# Designing a minibinder for a glycosyltransferase

The target was a glycosyltransferase family 4 protein from Enterobacteriaceae.

Target sequence: MSHNVIFPMLSISNHGGVRILLQIANSIANKGGRTKIICPKGTYDTRYNISDKVEIIEVGPAISNKICRWFFFTILFPFYVKNNDTVFANFFVTFYASLLSRILFKKIKIVYFIFL

Starting binder: DEFYKQLKQIEKVAGRPFSKKMSRNILNFLHLDHKLNKGKFKRIVIIPTKDKNGNDILKIVVFDGDKYTPETIPVDDVDKLLSIIN

Predicted starting complex, target first:
């Protein structure tokens, strides 16, 4: 499959939903899918077992202020997705980043991943 | 009111009502997605949960125009997941 499956993640931490998202990302990558995790620089936590077939892309400068970090992620994220990519949006900031990407590229699929 | 119906269908699949904040956020996303998509892309909602035995499952709802398709798969059924989202 020639398009990417994209997991935008604002932090890779002890958040309960992170485990399930990483399990899905690993499983897709291990089946030969082109799988990318896109996260702000400095938010990747190496304690999680991520398949070496998953590409991890840290974007922008390391920013400690949460609101600034979210803003820069939102405006930078569209430059890392391509037409026909599938995006697993999983947090309101990643939903807005995905919608902005659609405005710029128009042809992405957005999966709404809702944690209870 | 169409988006409210979709919210209620998502709540039914989730098995519990959403908070006012979550409901407002979902409605805003459904509305904005409709305006930007103009119905061109099907809408896919995934709710991770557990079955009665504690196994991780994905409850999936696909909205494609007027069509509503609920589905439940094990989290590790990658072939089926990719089939549904592609």
């Amino acid at each position: 499959m020639s398009h990417n499956v994209i997991f935008p993640m604002l932090s890779i931490s002890n958040h309960g939903g992170v485990r399930i998202l990483l399990q899905i990302a690993n499983s897709i990558a291990n089946k030969g899918g082109r799988t990318k995790i896109i996260c702000p620089k400095g938010t990747y936590d190496t304690r999680y077992n991520i398949s070496d077939k998953v590409e991890i892309i840290e974007v922008g400068p390391a920013i400690s202020n949460k609101i600034c970090r979210w803003f820069f992620f939102t405006i930078l994220f569209p430059f890392y997705v391509k037409n026909n990519d599938t995006v697993f949006a999983n947090f309101f900031v990643t939903f807005y980043a995905s919608l902005l990407s659609r405005i710029l590229f128009k042809k992405i699929k957005i999966v709404y991943f809702i944690f209870l | 009111d169409e988006f409210y119906k979709q919210l209620k269908q998502i709540e039914k699949v989730a098995g519990r009502p959403f908070s006012k904040k979550m409901s407002r956020n979902i409605l805003n996303f459904l509305h904005l997605d409709h305006k930007l998509n103009k119905g061109k892309f099907k809408r896919i909602v995934i709710i991770p949960t557990k079955d009665k035995n504690g196994n991780d499952i994905l409850k999936i709802v696909v909205f494609d125009g007027d069509k509503y398709t609920p589905e439940t798969i094990p989290v590790d059924d990658v072939d089926k997941l990719l089939s549904i989202i592609n």

All structures and outcomes here were computed, and none was checked by experiment.

## The binder's loops and central strand

Trial 1 applied Arg16Lys/Lys40Gly/Phe41Lys to the starting binder, the first template (the best design so far). These loop residues lay against the target, Arg16 at Leu116 and the others at Lys107. The variant ranked about level, so the template stayed. Lys16 still reached Leu116, while positions 40 and 41 disengaged. Removing a repulsion between lysines may have offset the lost phenylalanine contact.

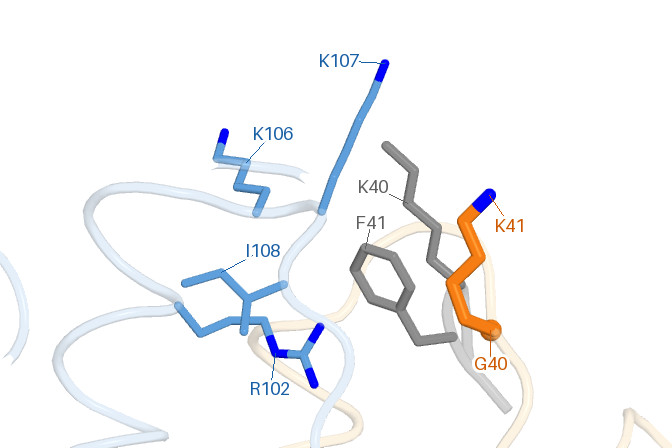
Phe41Lys/Lys40Gly near target Arg102 and Lys107, with old side chains gray, new ones orange and target residues blue. These views use one predicted model apiece and draw its polar contacts as dashes; a bond that most other predictions lack is treated as absent in the text.

In trial 2, Pro48Tyr/Val75Thr/Leu82Ile changed a strand residue resting on target Phe113 and Phe115, a loop residue on Gln23 and Ile24, and a third-helix residue on Ile28. The prediction hardly moved, and the template stood. Tyr48 added backbone hydrogen bonds to target Ile114 and Leu116, but the other two positions loosened, so gains and losses perhaps cancelled.

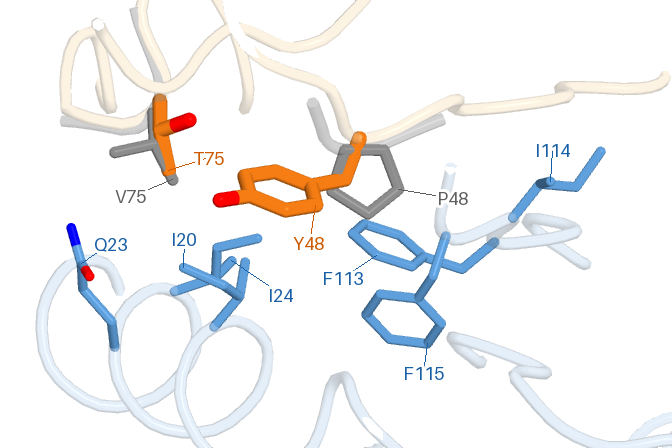
Pro48Tyr/Val75Thr with target Gln23, Ile24, Phe113 and Phe115.

## The helices flanking the strand

Trial 3 was Asp33Pro/Leu58Lys. Asp33, in the second helix, formed a salt bridge with target Arg102 and a hydrogen bond with Tyr112; Leu58, in the second strand, touched Ile24. The variant scored far below the template. Both polar bonds disappeared and the binder shifted. Proline probably strained the helix, while lysine brought charge to a hydrophobic surface.

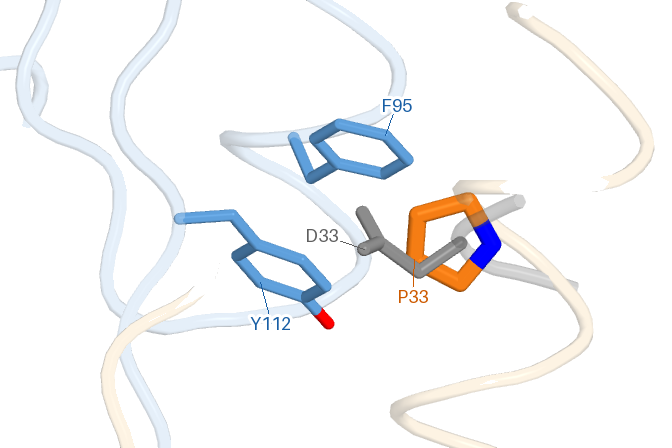
Asp33Pro near target Phe95 and Tyr112, with the old binder superposed on the new pose.

Trial 4 introduced Asn25Gln/Phe29Met/Leu81Phe. In the second helix, Asn25 had no stable partner and Phe29 lay on target Phe92 and Phe95; in the third, Leu81 grazed Ile24. The combination was expected to enhance affinity and became the template. Gln25 reached target Phe92, Met29 settled against Phe95 and Tyr112, and Phe81 met Ile24 and Phe88. Fuller coverage of these aromatic patches likely helped, though no single replacement could be credited.

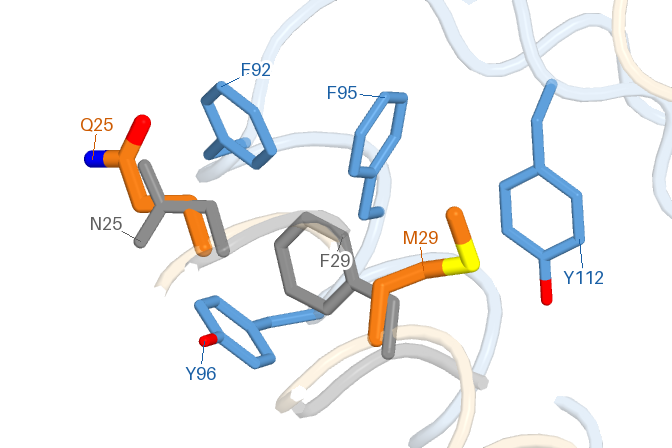
Phe29Met/Asn25Gln among target Phe92, Phe95, Tyr96 and Tyr112.

Trial 5 combined Gln25Arg/Ile46Lys/Val78Arg. Gln25 touched target Phe92, and Val78 touched Ser27 and Lys31. Ile46 sat on Val111 and Phe113, its backbone pairing with the target's strand at Tyr112 and Ile114. This design ranked far lower and had no reliable binding pose. Burying lysine at the strand pairing was a plausible cause, as was placing arginine beside target Lys31.

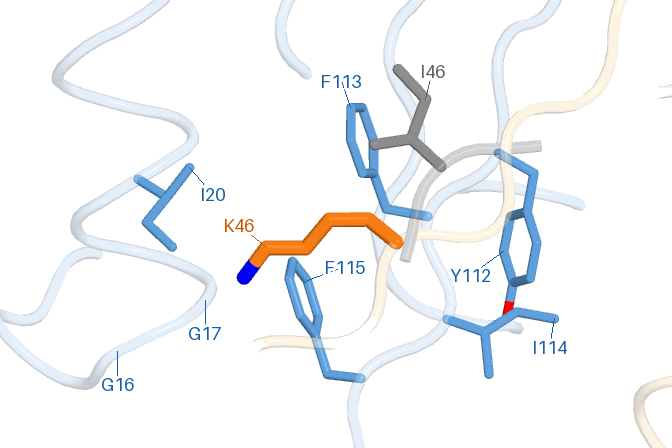
Ile46Lys near target Ile20, Tyr112, Phe113 and Ile114.

Trial 6, Asp33Gln/Ile46Leu, altered the partner of target Arg102 and the strand residue over Val111 and Phe113. It was predicted to diminish binding sharply. Leu46 preserved the strand pairing, but Gln33 gave up the salt bridge and hydrogen bond, touching target Phe95 instead. That loss may have been decisive, although leucine also suits strands less well than isoleucine.

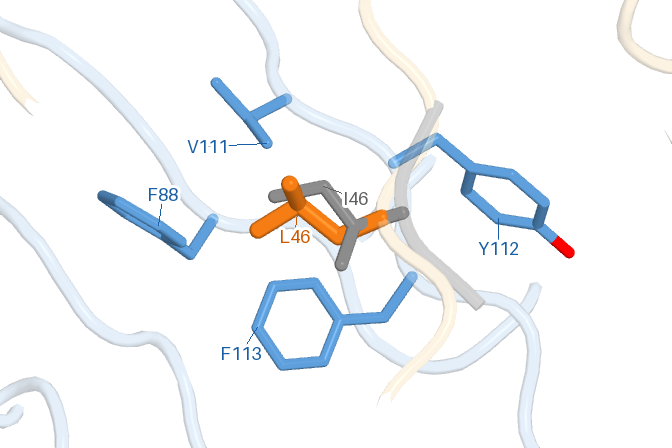
Ile46Leu against target Phe88, Val111 and Phe113.

In trial 7, Arg16His/Leu58Val/Phe81Met replaced residues contacting target Leu116, Ile24, and both Ile24 and Phe88, respectively. The variant came out behind in the prediction. His16 and Met81 kept their partners, whereas Val58 lost its hold, suggesting that valine was too short.

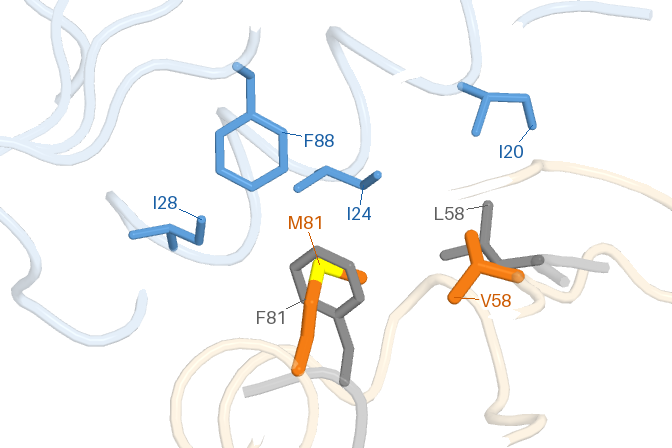
Phe81Met/Leu58Val near target Ile24 and Phe88.

Trial 8 was Pro48Leu/Val75Met. Pro48 lay among target Ile20, Phe113 and Phe115, and Val75 on Gln23 and Ile24. The pair scored well below the template. Leu48 gained backbone hydrogen bonds but lost Phe113, Met75 moved to Ile20, and binder Leu58 left Ile24. Since tyrosine and threonine had been tolerated here, these particular shapes may have disturbed the packing.

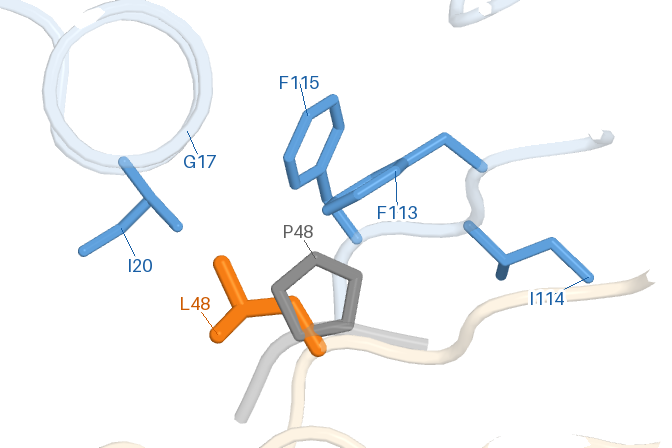
Pro48Leu beside target Ile20, Phe113 and Phe115.

## The second helix, its loop and the strands

Trial 9 made Leu32Ile/Phe41Gln, where Leu32 touched target Tyr96 and Leu99, and Phe41 only brushed Lys107. Predicted binding was essentially unchanged, and neither replacement was kept. Ile32 held the same partners, while binder Gln41 and Asn37 hydrogen-bonded to target Arg102. Such bonds, probably exposed to water, may have been worth little.

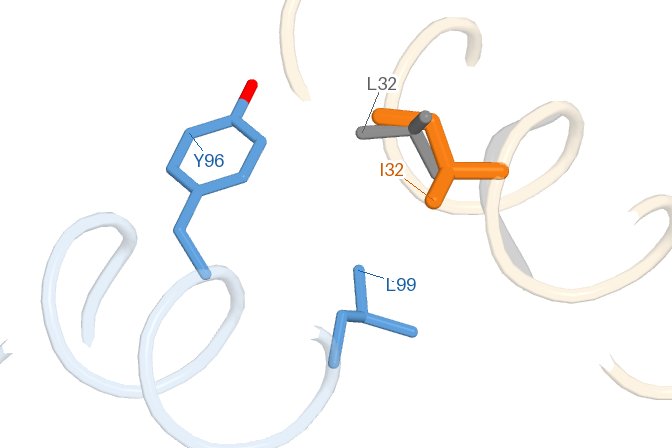
Leu32Ile against target Tyr96 and Leu99.

Trial 10, Gln25Glu/Ile46Leu/Leu58Glu, changed the residues on target Phe92, on Val111 and Phe113, and on Ile24. It ranked much lower, and no convincing complex emerged. Two carboxylates facing hydrophobic surfaces were likely costly, and Leu46 remained a suspect.

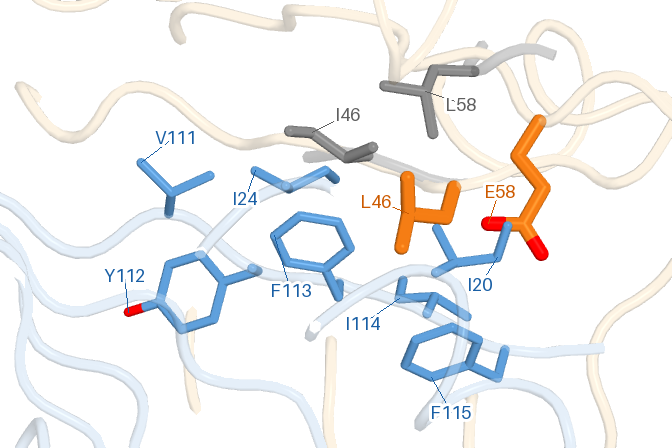
Ile46Leu/Leu58Glu superposed on the earlier pose, near target Ile24, Val111 and Phe113.

Trial 11 brought Asn28Arg/Gly39Asp. Asn28, in the second helix, skimmed target Tyr96, and Gly39, in the following loop, had no steady partner. The pair came out ahead in the prediction and became the template. Arg28 still only skimmed Tyr96, but Asp39 lay against target Lys107. Opposite charges may have helped, although no salt bridge appeared and the replacements were not tested separately.

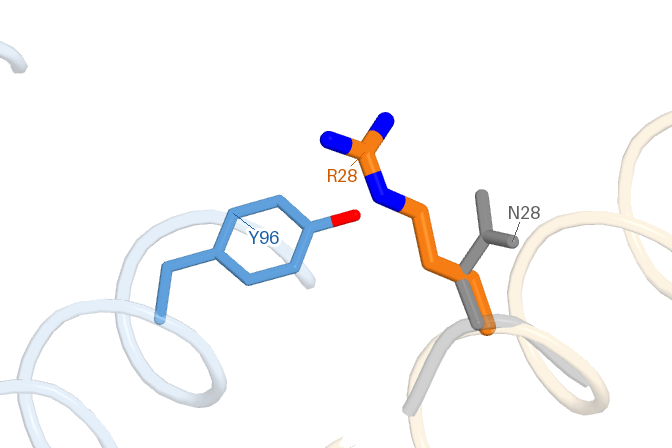
Asn28Arg beside target Tyr96.

In trial 12, Ile46Trp/Ile47Leu altered adjacent strand residues, one on target Val111 and Phe113, the other on Leu116. A large reduction in affinity was predicted. Trp46 additionally reached target Ile24 and Phe88, and Leu47 moved to Ile114, but binder Gln25 and Asp39 lost their partners. The bulky ring may have pushed the rest of the interface out of place.

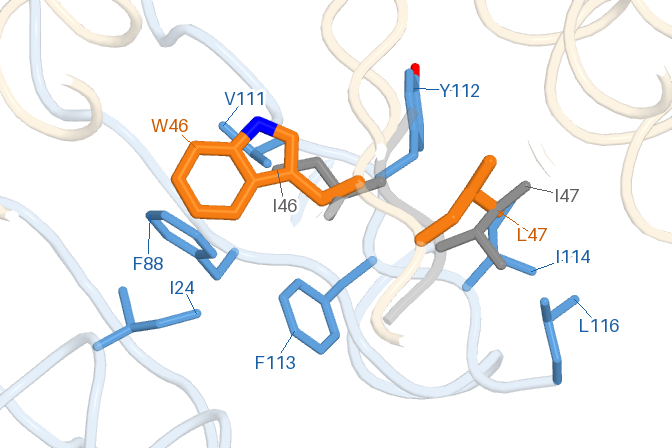
Ile46Trp/Ile47Leu with target Phe88, Val111, Phe113 and Ile114.

Trial 13 tested Met22Phe/Leu58Arg. Met22, in the second helix, lightly touched target Ile114 through Leu116, and Leu58 rested on Ile24. The design scored far below the template. Phe22 met Ile114 and Arg58 still reached Ile24, but binder Asp56 and Val75 lost contacts nearby. Charge at position 58 again seemed a likely liability.

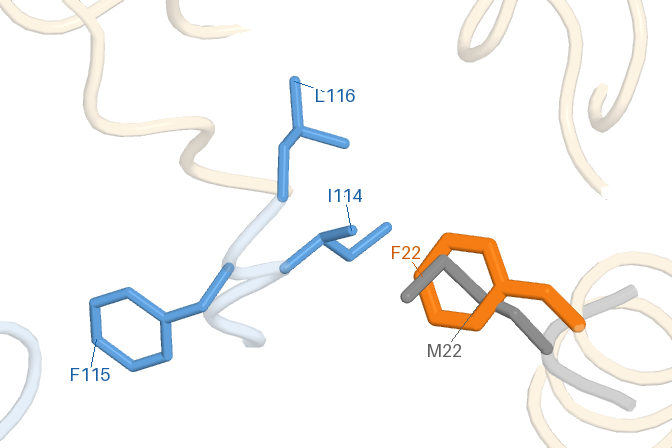
Met22Phe near target Ile114, Phe115 and Leu116.

Trial 14, Ile26Tyr/Val75Met, enlarged the residues on target Ile114 and on Gln23 and Ile24. It fell far behind in the prediction. Both retained their partners, and Met75 added Ile20, yet binder Met29 and Asp33 lost their packing against target Tyr112. Extra bulk may have displaced the second helix.

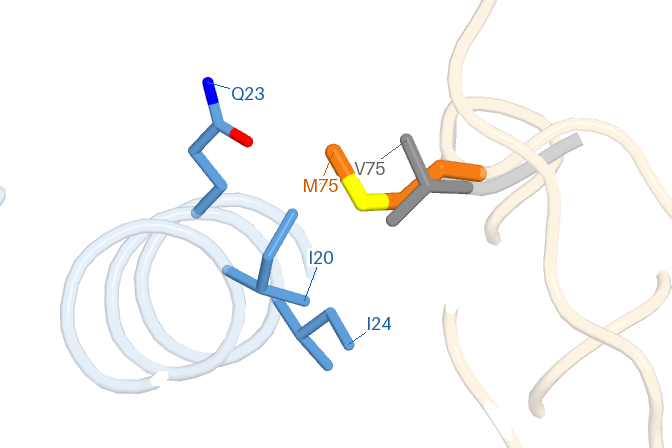
Val75Met against target Ile20, Gln23 and Ile24.

Trial 15 was Gln9Ile/Gln25Arg/Phe41Gly. Gln9, in the first helix, made no lasting contact, Gln25 touched target Phe92, and Phe41 now covered Lys107, Ile108 and Lys109. The variant ranked lower. Ile9 stayed free and Arg25 kept Phe92, but Gly41 and Asp39 both disengaged. Earlier templates had tolerated lysine or glutamine at 41, so glycine's flexibility, or the ring's greater role in this template, may have mattered.

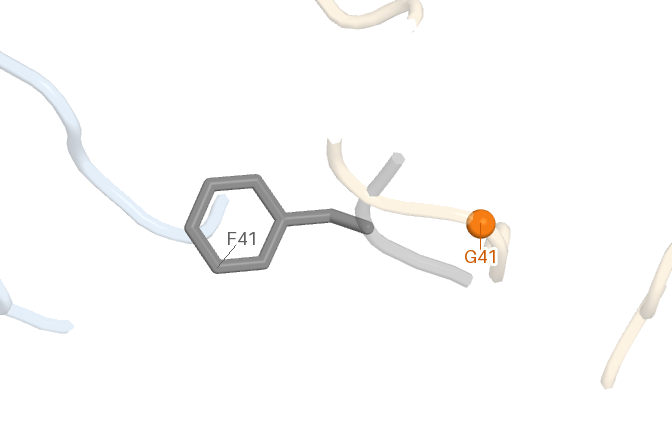
Phe41Gly, with the old binder superposed on the new pose.

Trial 16 combined Leu36Met/Asn37Phe/Ile44Phe. Leu36 lay on target Leu99, Arg102 and Ile103, Asn37 grazed Arg102, and Ile44 touched Val111 while pairing with Tyr112. The set was expected to reduce affinity. Phe37 gained target Leu99 and Arg102, and Phe44 preserved the pairing, but Met36 lost Arg102 and binder Asp39 left Lys107. The contacts did not single out a cause.

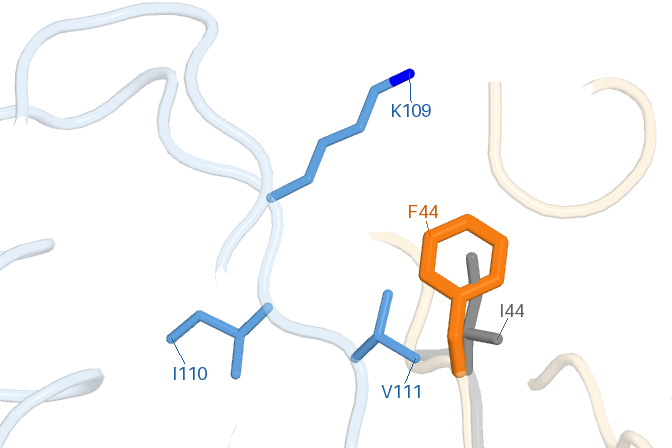
Ile44Phe beside target Lys109, Ile110 and Val111.

## Around the third helix

Trial 17, Arg16Met/Val45Leu/Asp79Phe, replaced residues touching target Leu116 and Ile114, along with the salt-bridge partner of Lys31. It scored below the template. The binder shifted: Phe79 spread over target Ile28 and Lys31 through Gly33, Met16 came free, and Leu45 merely brushed Tyr112. The new packing apparently did not repay the lost ion pair and loosened contacts.

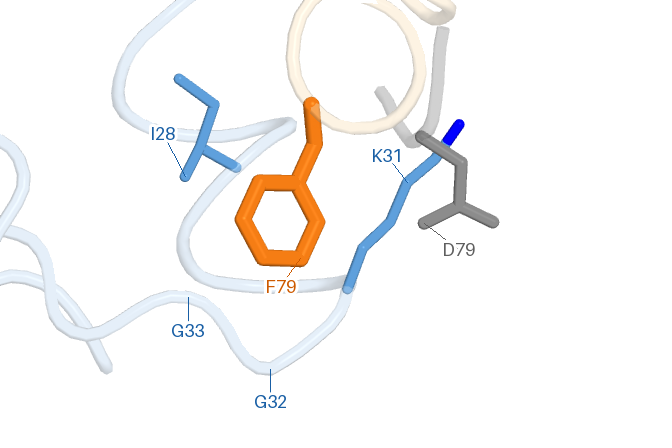
Asp79Phe near target Ile28 and Lys31, with the old binder superposed on the new pose.

In trial 18, Gln25Ser/Leu58Phe/Leu82Trp changed the residues on target Phe92, Ile24 and Ile28. Binding was predicted to diminish. Ser25 fell out of contact, Phe58 traded Ile24 for Ile20 and Phe113, and Trp82 added Met1 and Val5. Weaker coverage of target Phe92 and Ile24 may have outweighed the additions.

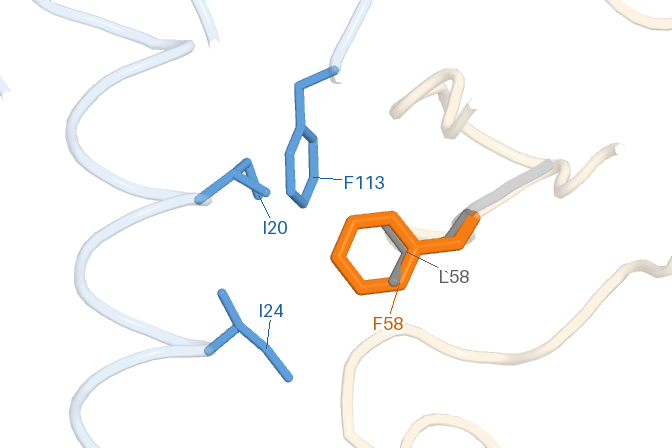
Leu58Phe among target Ile20, Ile24 and Phe113.

Trial 19 made Asp39Asn/Phe81Arg, at the residues against target Lys107 and against Ile24 and Phe88. The variant ranked lower. Neither new side chain held a contact, and binder Leu58 also left Ile24. Asparagine lacked the complementary charge, and arginine probably suited the hydrophobic patch poorly.

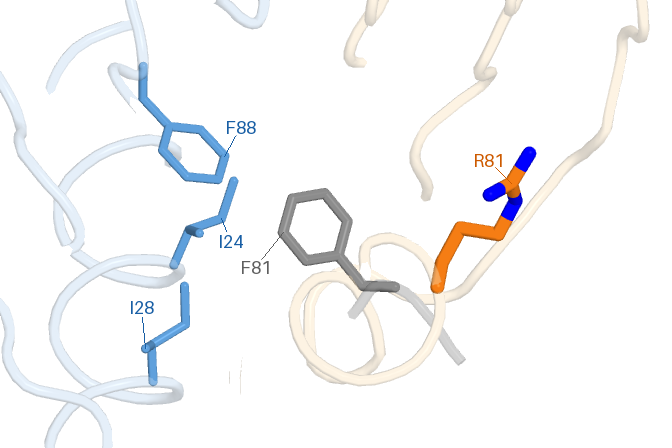
Phe81Arg near target Ile24, Ile28 and Phe88.

## What the target wants

The best design came from trial 11 and carried Asn25Gln/Asn28Arg/Phe29Met/Gly39Asp/Leu81Phe. It ranked far higher than the starting binder, with a confidently predicted interface.

Final binder: DEFYKQLKQIEKVAGRPFSKKMSRQILRMLHLDHKLNKDKFKRIVIIPTKDKNGNDILKIVVFDGDKYTPETIPVDDVDKFLSIIN

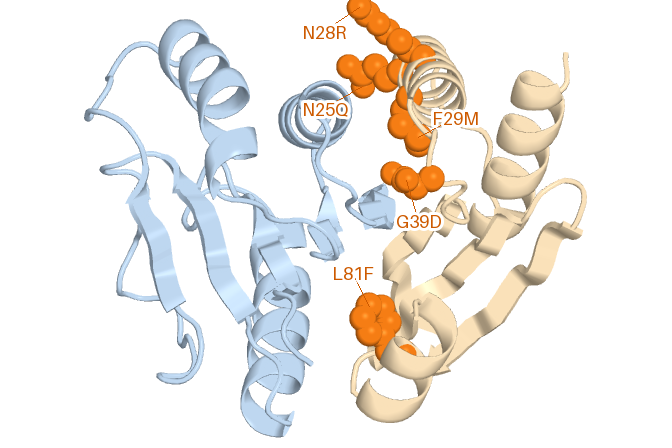
The final complex, with the target pale blue, the binder pale orange and the side chains that differ from the start as orange spheres.

The predictions favored a binder strand paired with target Tyr112 through Ile114, using β-branched residues at 44 to 47, notably Ile46. On one side, they favored hydrophobic Leu58 and Phe81 over target Ile24 and Phe88, with a compact residue at 75. On the other, they favored Gln25 reaching target Phe92, Met29 on Phe95 and Tyr112, and aliphatic residues at 32 and 36 on Leu99. Acidic binder residues complemented the basic rim: Asp33 at target Arg102, Asp39 at Lys107 and Asp79 at Lys31.

Because replacements always came in groups, individual preferences remained inferences. The predictions argued against charge at binder positions 46, 58 and 81, against removing those aspartates, and against extra bulk at 46 or 75, where new contacts came with the loss of existing ones.